The target is a DUF1330 domain-containing protein from an Acidimicrobiia bacterium. Its site comprises a largely hydrophobic sheet face, a strand along its edge and neighbouring loops, which a 69-residue minibinder meets with its first strand and a helix.

Target sequence: MAVHLISSIDVDDEAGYEEFHERSEALVSNHGGRYLVIGGETSVLRGDWSPQRLTLIQFDDADSVEAMFDSDEFARLRELAAGTVQGNLVRVDDDEVPAKQRSRTPSGTRRGPSAR

Starting binder sequence: SYLILLDVYVRRDKKGERKVYLGIILYKDGEYKGSKLVIFQVSDDDTKSEIKIKILKRIAEALIKILSQ

Structure prediction before any mutation:
Amino acid sequence: MAVHLISSIDVDDEAGYEEFHERSEALVSNHGGRYLVIGGETSVLRGDWSPQRLTLIQFDDADSVEAMFDSDEFARLRELAAGTVQGNLVRVDDDEVPAKQRSRTPSGTRRGPSAR
Amino acid sequence: SYLILLDVYVRRDKKGERKVYLGIILYKDGEYKGSKLVIFQVSDDDTKSEIKIKILKRIAEALIKILSQ
Repeated sequence: MAVHLISSIDVDDEAGYEEFHERSEALVSNHGGRYLVIGGETSVLRGDWSPQRLTLIQFDDADSVEAMFDSDEFARLRELAAGTVQGNLVRVDDDEVPAKQRSRTPSGTRRGPSAR
Repeated sequence: SYLILLDVYVRRDKKGERKVYLGIILYKDGEYKGSKLVIFQVSDDDTKSEIKIKILKRIAEALIKILSQ
């Protein structure tokens, strides 16, 4: 069943962001992800919260997402992000099966899975 | 290119329950693709960061529905 990721990113370091963005796209592509909404052109016009970029990504199954999260490339990307961007990466499961089959992703509150 | 219009605010309703009011409109290449209004309850114990994550999940769900039409 398809698994989605939604990302909000506010950029602290524009030069570092170019590397972060390129590596993120490569990482997603290497694990079979596809972009449904590409956040480079997303704008928020009004409201109490104004993220700079929103991106929606689809993977064919949870195993692909879990493999990506477990990869060395994702670990290095997280290290790069810590000094470059602020934001959230949130997993969104399809509403046909309980998320138990998708519990192998990093548990806990990486960006606030269901425990919030 | 995508344009997402967001209108997001958190208020208590008449029962004192803390709610998020989330309006979403999606355009692609200047063409209206759809809109959703989502209202959902959050806990008094939720931090701003936790509420943001819940909002992101609901934005994703709304966009998926709009794009599935």

All structures and outcomes here are computed predictions, and none has been measured. Each variant is made from the working design, the best so far, and compared with it. Substitutions always refer to the binder.

## Variant 1

Q: Does L5Y+K52E+I53L+E61A leave the binder's predicted affinity intact?

A: Yes, it is about the same, and the start remains the working design. On the binder's strand, Y5 rests against target S43 and L45, where leucine only grazed S43. In the helix, E52 stays on target W49, L53 keeps target N88 but loses V90, and A61 meets target V97. Gains and losses may cancel.

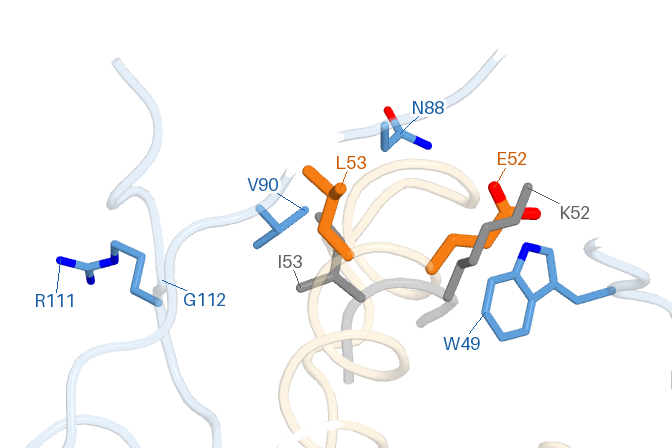
I53L and K52E near target W49, N88 and V90, with old side chains gray, new ones orange and target residues blue. These views use one predicted model apiece and draw its polar contacts as dashes; the text follows the consensus of the predictions, so the two can differ.

## Variant 2

Q: Is I4V+Y9R+D46E+A60I predicted to improve on the working design?

A: No, it is a large step backward. The variant cannot be placed reliably on the target. Beforehand, strand residue I4 lies on target L54 and helix residue A60 on target I6 and V92, while binder Y9 and D46 make little or no contact. Crowding at position 60 is plausible, but no substitution is isolated.

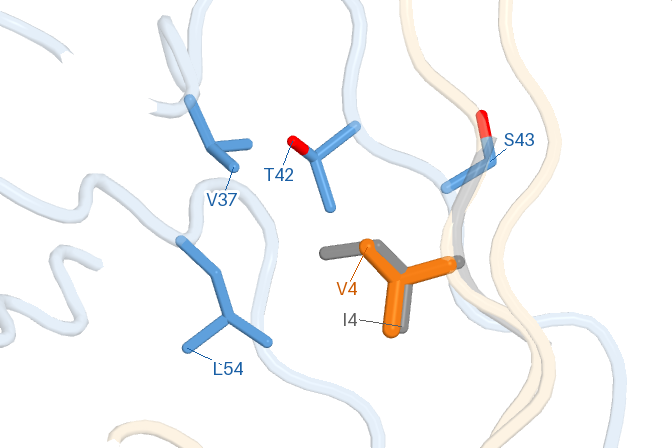
I4V laid onto the earlier pose, near target V37, T42, S43 and L54.

## Variant 3

Q: What is the expected affinity change for V8K+A60F?

A: A large decrease, with no dependable bound arrangement. In the working design, binder V8 forms a backbone hydrogen bond with target D48, and binder A60 fits against target I6 and V92. A phenyl ring may be too bulky for that space, though the new charge on the strand could also contribute.

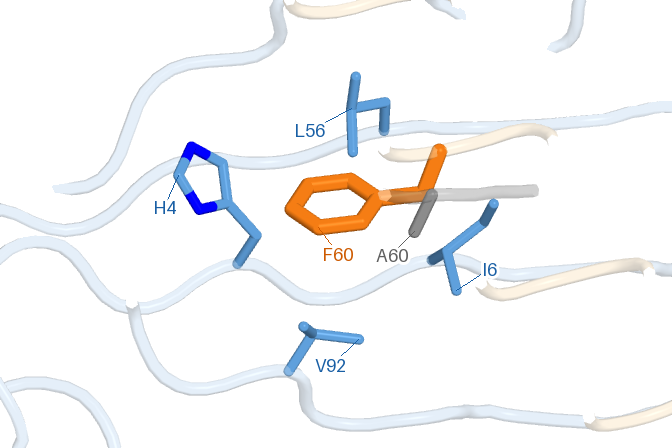
A60F with target H4, I6, L56 and V92.

## Variant 4

Q: Could you say whether, after I4T+L6P+K52D+A60I, the binder is predicted to attach better?

A: No, far less well, and its placement is uncertain. All four original residues touch the target: I4 at L54, L6 at V44 and P51, K52 at W49, and A60 at I6 and V92. Proline lacks the backbone NH used in strand pairing, making L6P one reasonable suspect.

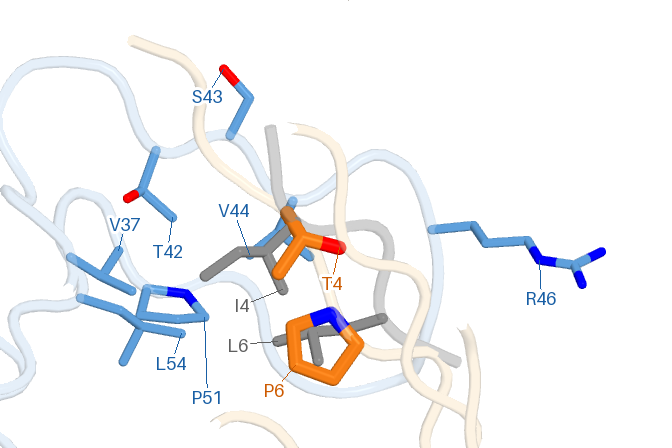
L6P and I4T laid onto the earlier pose, near target S43, V44, P51 and L54.

## Variant 5

Q: Does Y9R+K52M+I53T+L63W leave the modelled affinity intact?

A: No, it drops. In the binder's helix, W63 spreads over target I6, V37, L54 and L56, where leucine only brushed L56. Binder M52 retains target W49, while T53 keeps target V90 but loses N88. On the strand, R9 brings a positive charge close to target R46. That repulsion and the smaller, more polar threonine may outweigh the extra packing.

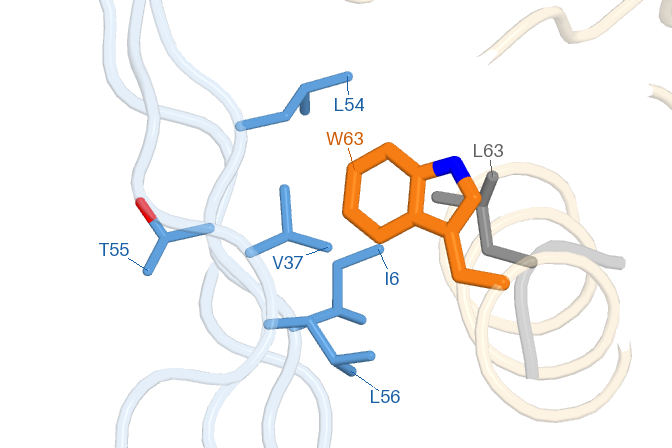
L63W with target I6, V37, L54 and L56.

## Variant 6

Q: Would you kindly say whether Y2V+L56V is a predicted improvement on the working design?

A: No, it is a step backward. Strand residue V2 still touches target V37 but loses tyrosine's hydrogen bond to the target L36 backbone. Helix residue V56 keeps target I6, S8, W49 and V90 but no longer reaches N88. Both side chains are shorter, and either loss of reach could be responsible.

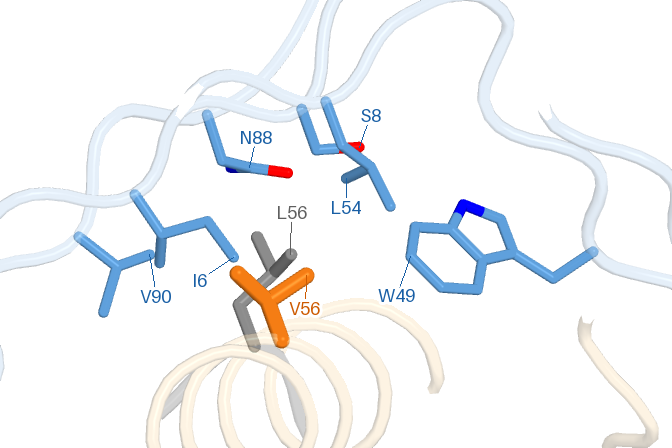
L56V with target I6, S8, W49, N88 and V90.

## Variant 7

Q: What affinity change is expected for R11K+K54Q?

A: None to speak of, so neither substitution is kept. Binder positions 11, in the strand, and 54, in the helix, have no lasting contact with the target before or after, which probably explains their tolerance of these changes.

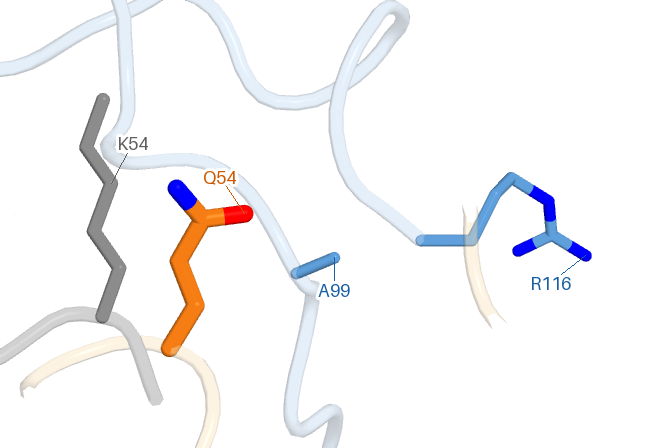
K54Q with target A99 and R116.

## Variant 8

Q: After I4M+E50P+L56Y+L67F, is the binder expected to attach better than before?

A: No, less well, and no trustworthy pose emerges. Binder L56 originally nestles among target I6, S8, W49, N88 and V90, where tyrosine may not fit. Proline could disturb the helix even though binder E50 has no steady partner. The changes at binder 4 and 67, near target L54 and L36 respectively, further blur the cause.

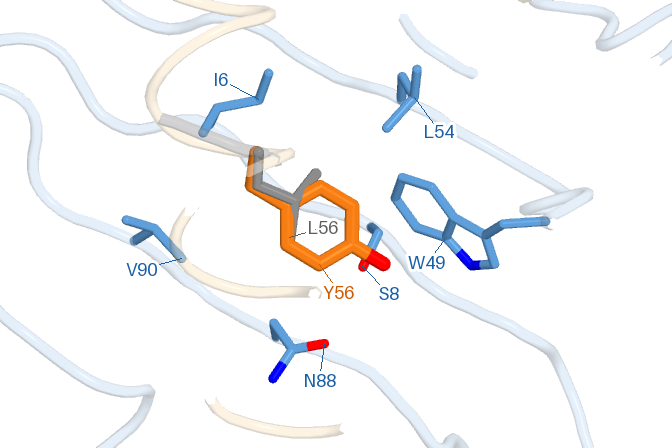
L56Y laid onto the earlier pose, near target I6, S8, W49, N88 and V90.

## Variant 9

Q: Does I4V+I59V leave the computed affinity intact?

A: Yes, it is essentially intact, and the working design is unchanged. Strand residue V4 still lies on target L54 and now shows backbone hydrogen bonds with target E41 and S43. Helix residue V59 stays against target I6. Trimming a carbon from each seems acceptable because both remain branched and hydrophobic.

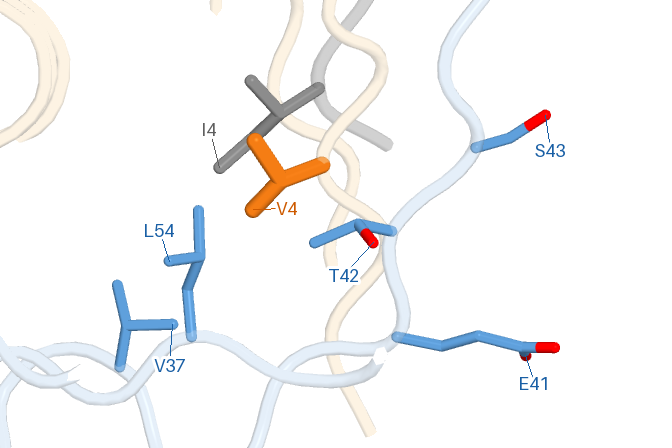
I4V with target E41, S43 and L54.

## Variant 10

Q: Is Y9W+I59F predicted to be an improvement on the working design?

A: No, it is a large step backward, leaving the binding mode unresolved. Before the change, strand residue Y9 only skims target D48, while helix residue I59 sits on target I6. A rigid ring at 59 might push the helix off the sheet, but the tryptophan cannot be ruled out.

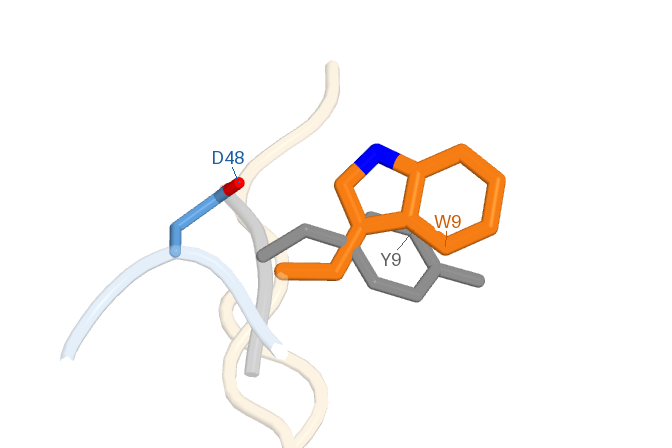
Y9W laid onto the earlier pose, near target D48.

## Variant 11

Q: What is the expected affinity change for S1D+Y2R+L56K+I64K?

A: A decrease. The binder adopts a different pose in which none of the new residues holds a steady contact. Binder position 2 leaves target L36 and V37, position 56 leaves the pocket around target I6, W49 and V90, and position 64 leaves target H4. The cost of burying charge on this largely nonpolar surface is a likely cause.

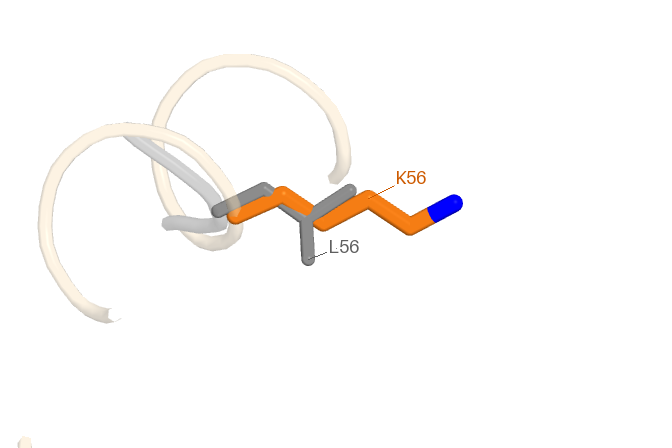
L56K, with the old binder laid onto the new pose.

## Variant 12

Q: Could you say whether S1D+I4L+V8A+I53L makes the modelled binder attach better?

A: No, it attaches less well. Binder D1 stays out of contact, and L4 keeps target L54 while adding backbone bonds to target E41 and S43. However, strand residue A8 loses the backbone bond to target D48, and helix residues L53 and K57 both come away from target V90. These losses may outweigh the added strand pairing.

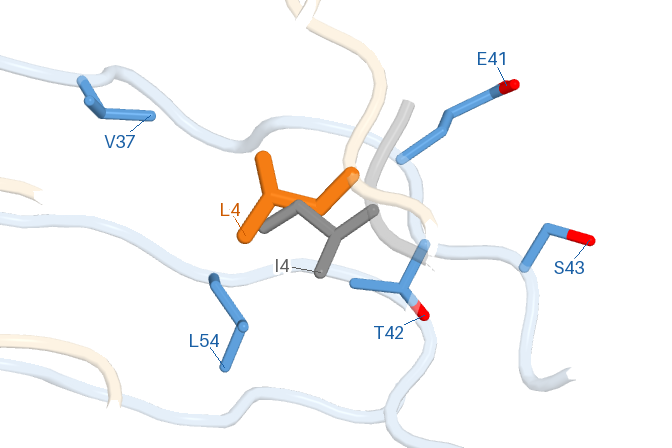
I4L with target E41, S43 and L54.

## Variant 13

Q: Does K36A+S49E leave the binder's predicted affinity intact?

A: Predicted affinity actually increases, and this becomes the working design. In the helix, E49 hydrogen-bonds to target N88, where serine had no steady partner, and binder R11 gains a salt bridge with target D48. Binder position 36, in the third strand, remains out of contact. Glutamate's longer reach to the asparagine amide is the likelier explanation, although the substitutions are not tested separately.

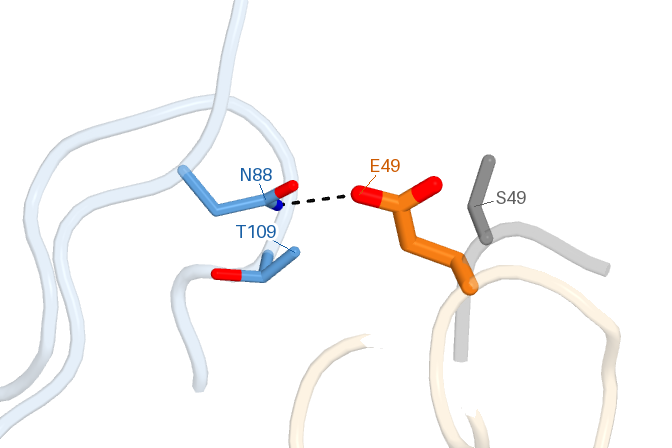
S49E with target N88 and T109.

## Variant 14

Q: Would you kindly say whether Y2L+L56R is predicted to improve on the working design?

A: No, it is a large step backward, with no credible placement on the target. Leucine at binder position 2 lacks the hydroxyl that tyrosine offers the target L36 backbone. Arginine at binder position 56 would put a long, charged side chain among target I6, W49 and V90. Every variant replacing this leucine has fared worse, suggesting a need for its size and hydrophobicity, though each also carries other substitutions.

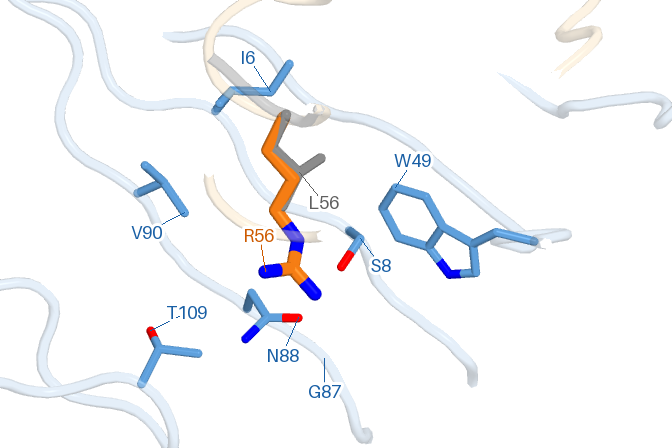
L56R laid onto the earlier pose, near target I6, S8, W49, N88 and V90.

## Variant 15

Q: What affinity change is expected for Y2S+E61V?

A: An increase, and both substitutions are carried forward. Strand residue S2 gives up tyrosine's contacts with target L36 and V37 but keeps a backbone bond with target E41, and binder K28 now bonds to the target L36 backbone. Helix residue V61 lightly touches target V92 and V97, while binder K57 gains a salt bridge with target E96. Serine may make room for K28, and removing glutamate may free K57, but the credit cannot be divided.

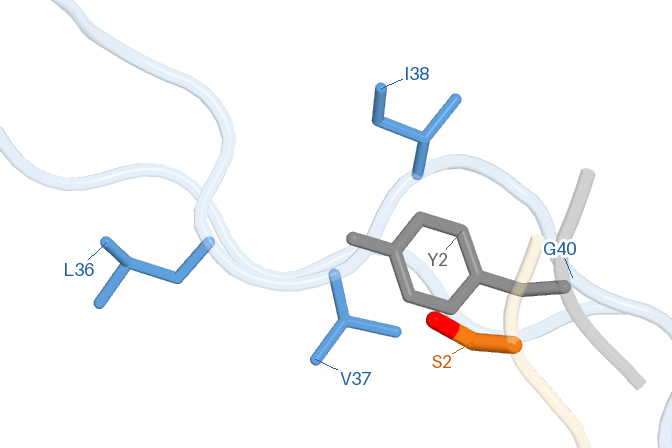
Y2S with target L36, V37, I38 and G40.

## Variant 16

Q: After L3Q+V8N+Y9E+L37N, is the binder predicted to attach better than before?

A: Yes, it attaches better, and all four substitutions enter the working design. Strand residue N8 keeps a backbone bond with target R46, loses that with D48 and gains a hydrogen bond to the target W49 backbone, an interaction suited to its amide. Binder E9 touches target R46 less than tyrosine did, but its charge may complement the arginine. Binder Q3 only grazes the target, and N37 has no steady contact. Binder S2 also gains a backbone bond with target G40, so better strand pairing may contribute.

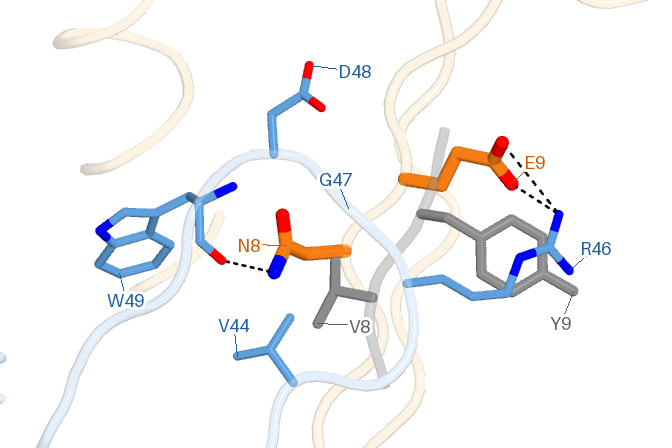
V8N and Y9E with target R46, G47, D48 and W49.

## Variant 17

Q: Does K15D+A60I leave the computed affinity intact?

A: No, it drops, and the working design stays. Binder loop position 15 has no steady contact either way. Helix residue I60 touches target H4, I6, L56 and V92, where alanine met only I6. Yet binder K57 loses its salt bridge with target E96, and binder I59 and L67 leave target L54 and L36, respectively. The larger side chain probably shifts the helix, consistent with the other variants that enlarge position 60.

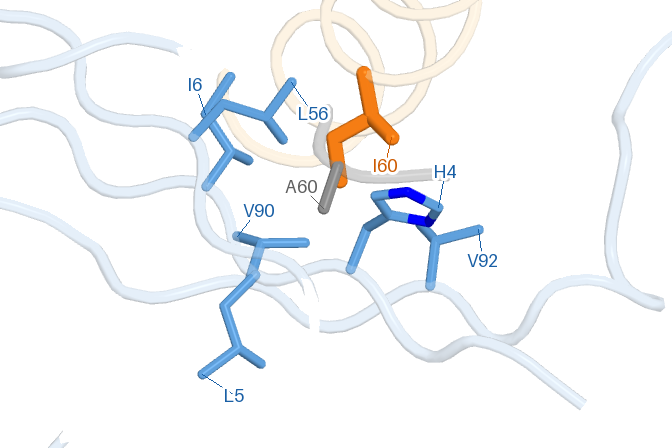
A60I with target H4, I6, L56 and V92.

## The resulting design

The best design is variant 16, predicted to bind far better than the start. It carries Y2S+L3Q+V8N+Y9E+K36A+L37N+S49E+E61V.

Final binder sequence: SSQILLDNEVRRDKKGERKVYLGIILYKDGEYKGSANVIFQVSDDDTKEEIKIKILKRIAVALIKILSQ

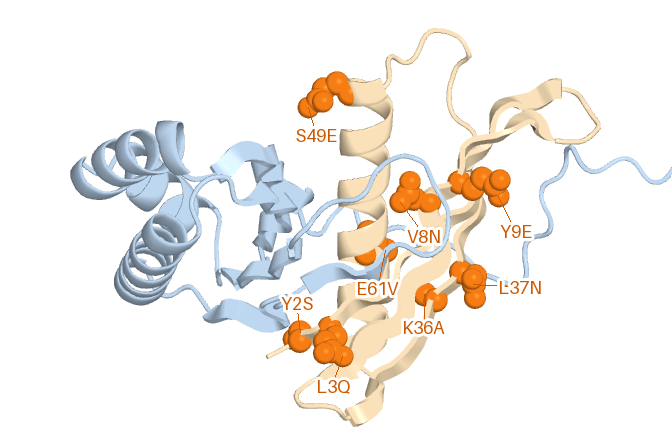
The final complex, with the target pale blue, the binder pale orange and side chains that differ from the start as orange spheres.

## What this target wants

The predictions favor a binder strand that pairs with the target backbone between I38 and R46, using binder positions 2, 4, 6 and 8. Aliphatic side chains suit position 4, against target L54, and position 6, against target V44 and P51. Serine at 2 and asparagine at 8 belong to improved combinations.

On the helix, they favor leucine at 56 among target I6, W49 and V90, and a small alanine at 60 over target I6. Medium hydrophobic residues at binder 53, 55, 59, 61, 63, 64 and 67 surround these, with K52 lying on target W49. Polar links complete the rim: binder E49 to target N88, binder K57 to target E96, and binder K28 to the target L36 backbone.

The predictions disfavor variants with bulk at binder position 60, any tested replacement of binder L56, aromatic rings on the helix's contact face, proline in the strand or helix, or arginine at 9 near target R46. Because every variant combines substitutions, these preferences are inferences, firmest where they recur, at positions 56 and 60.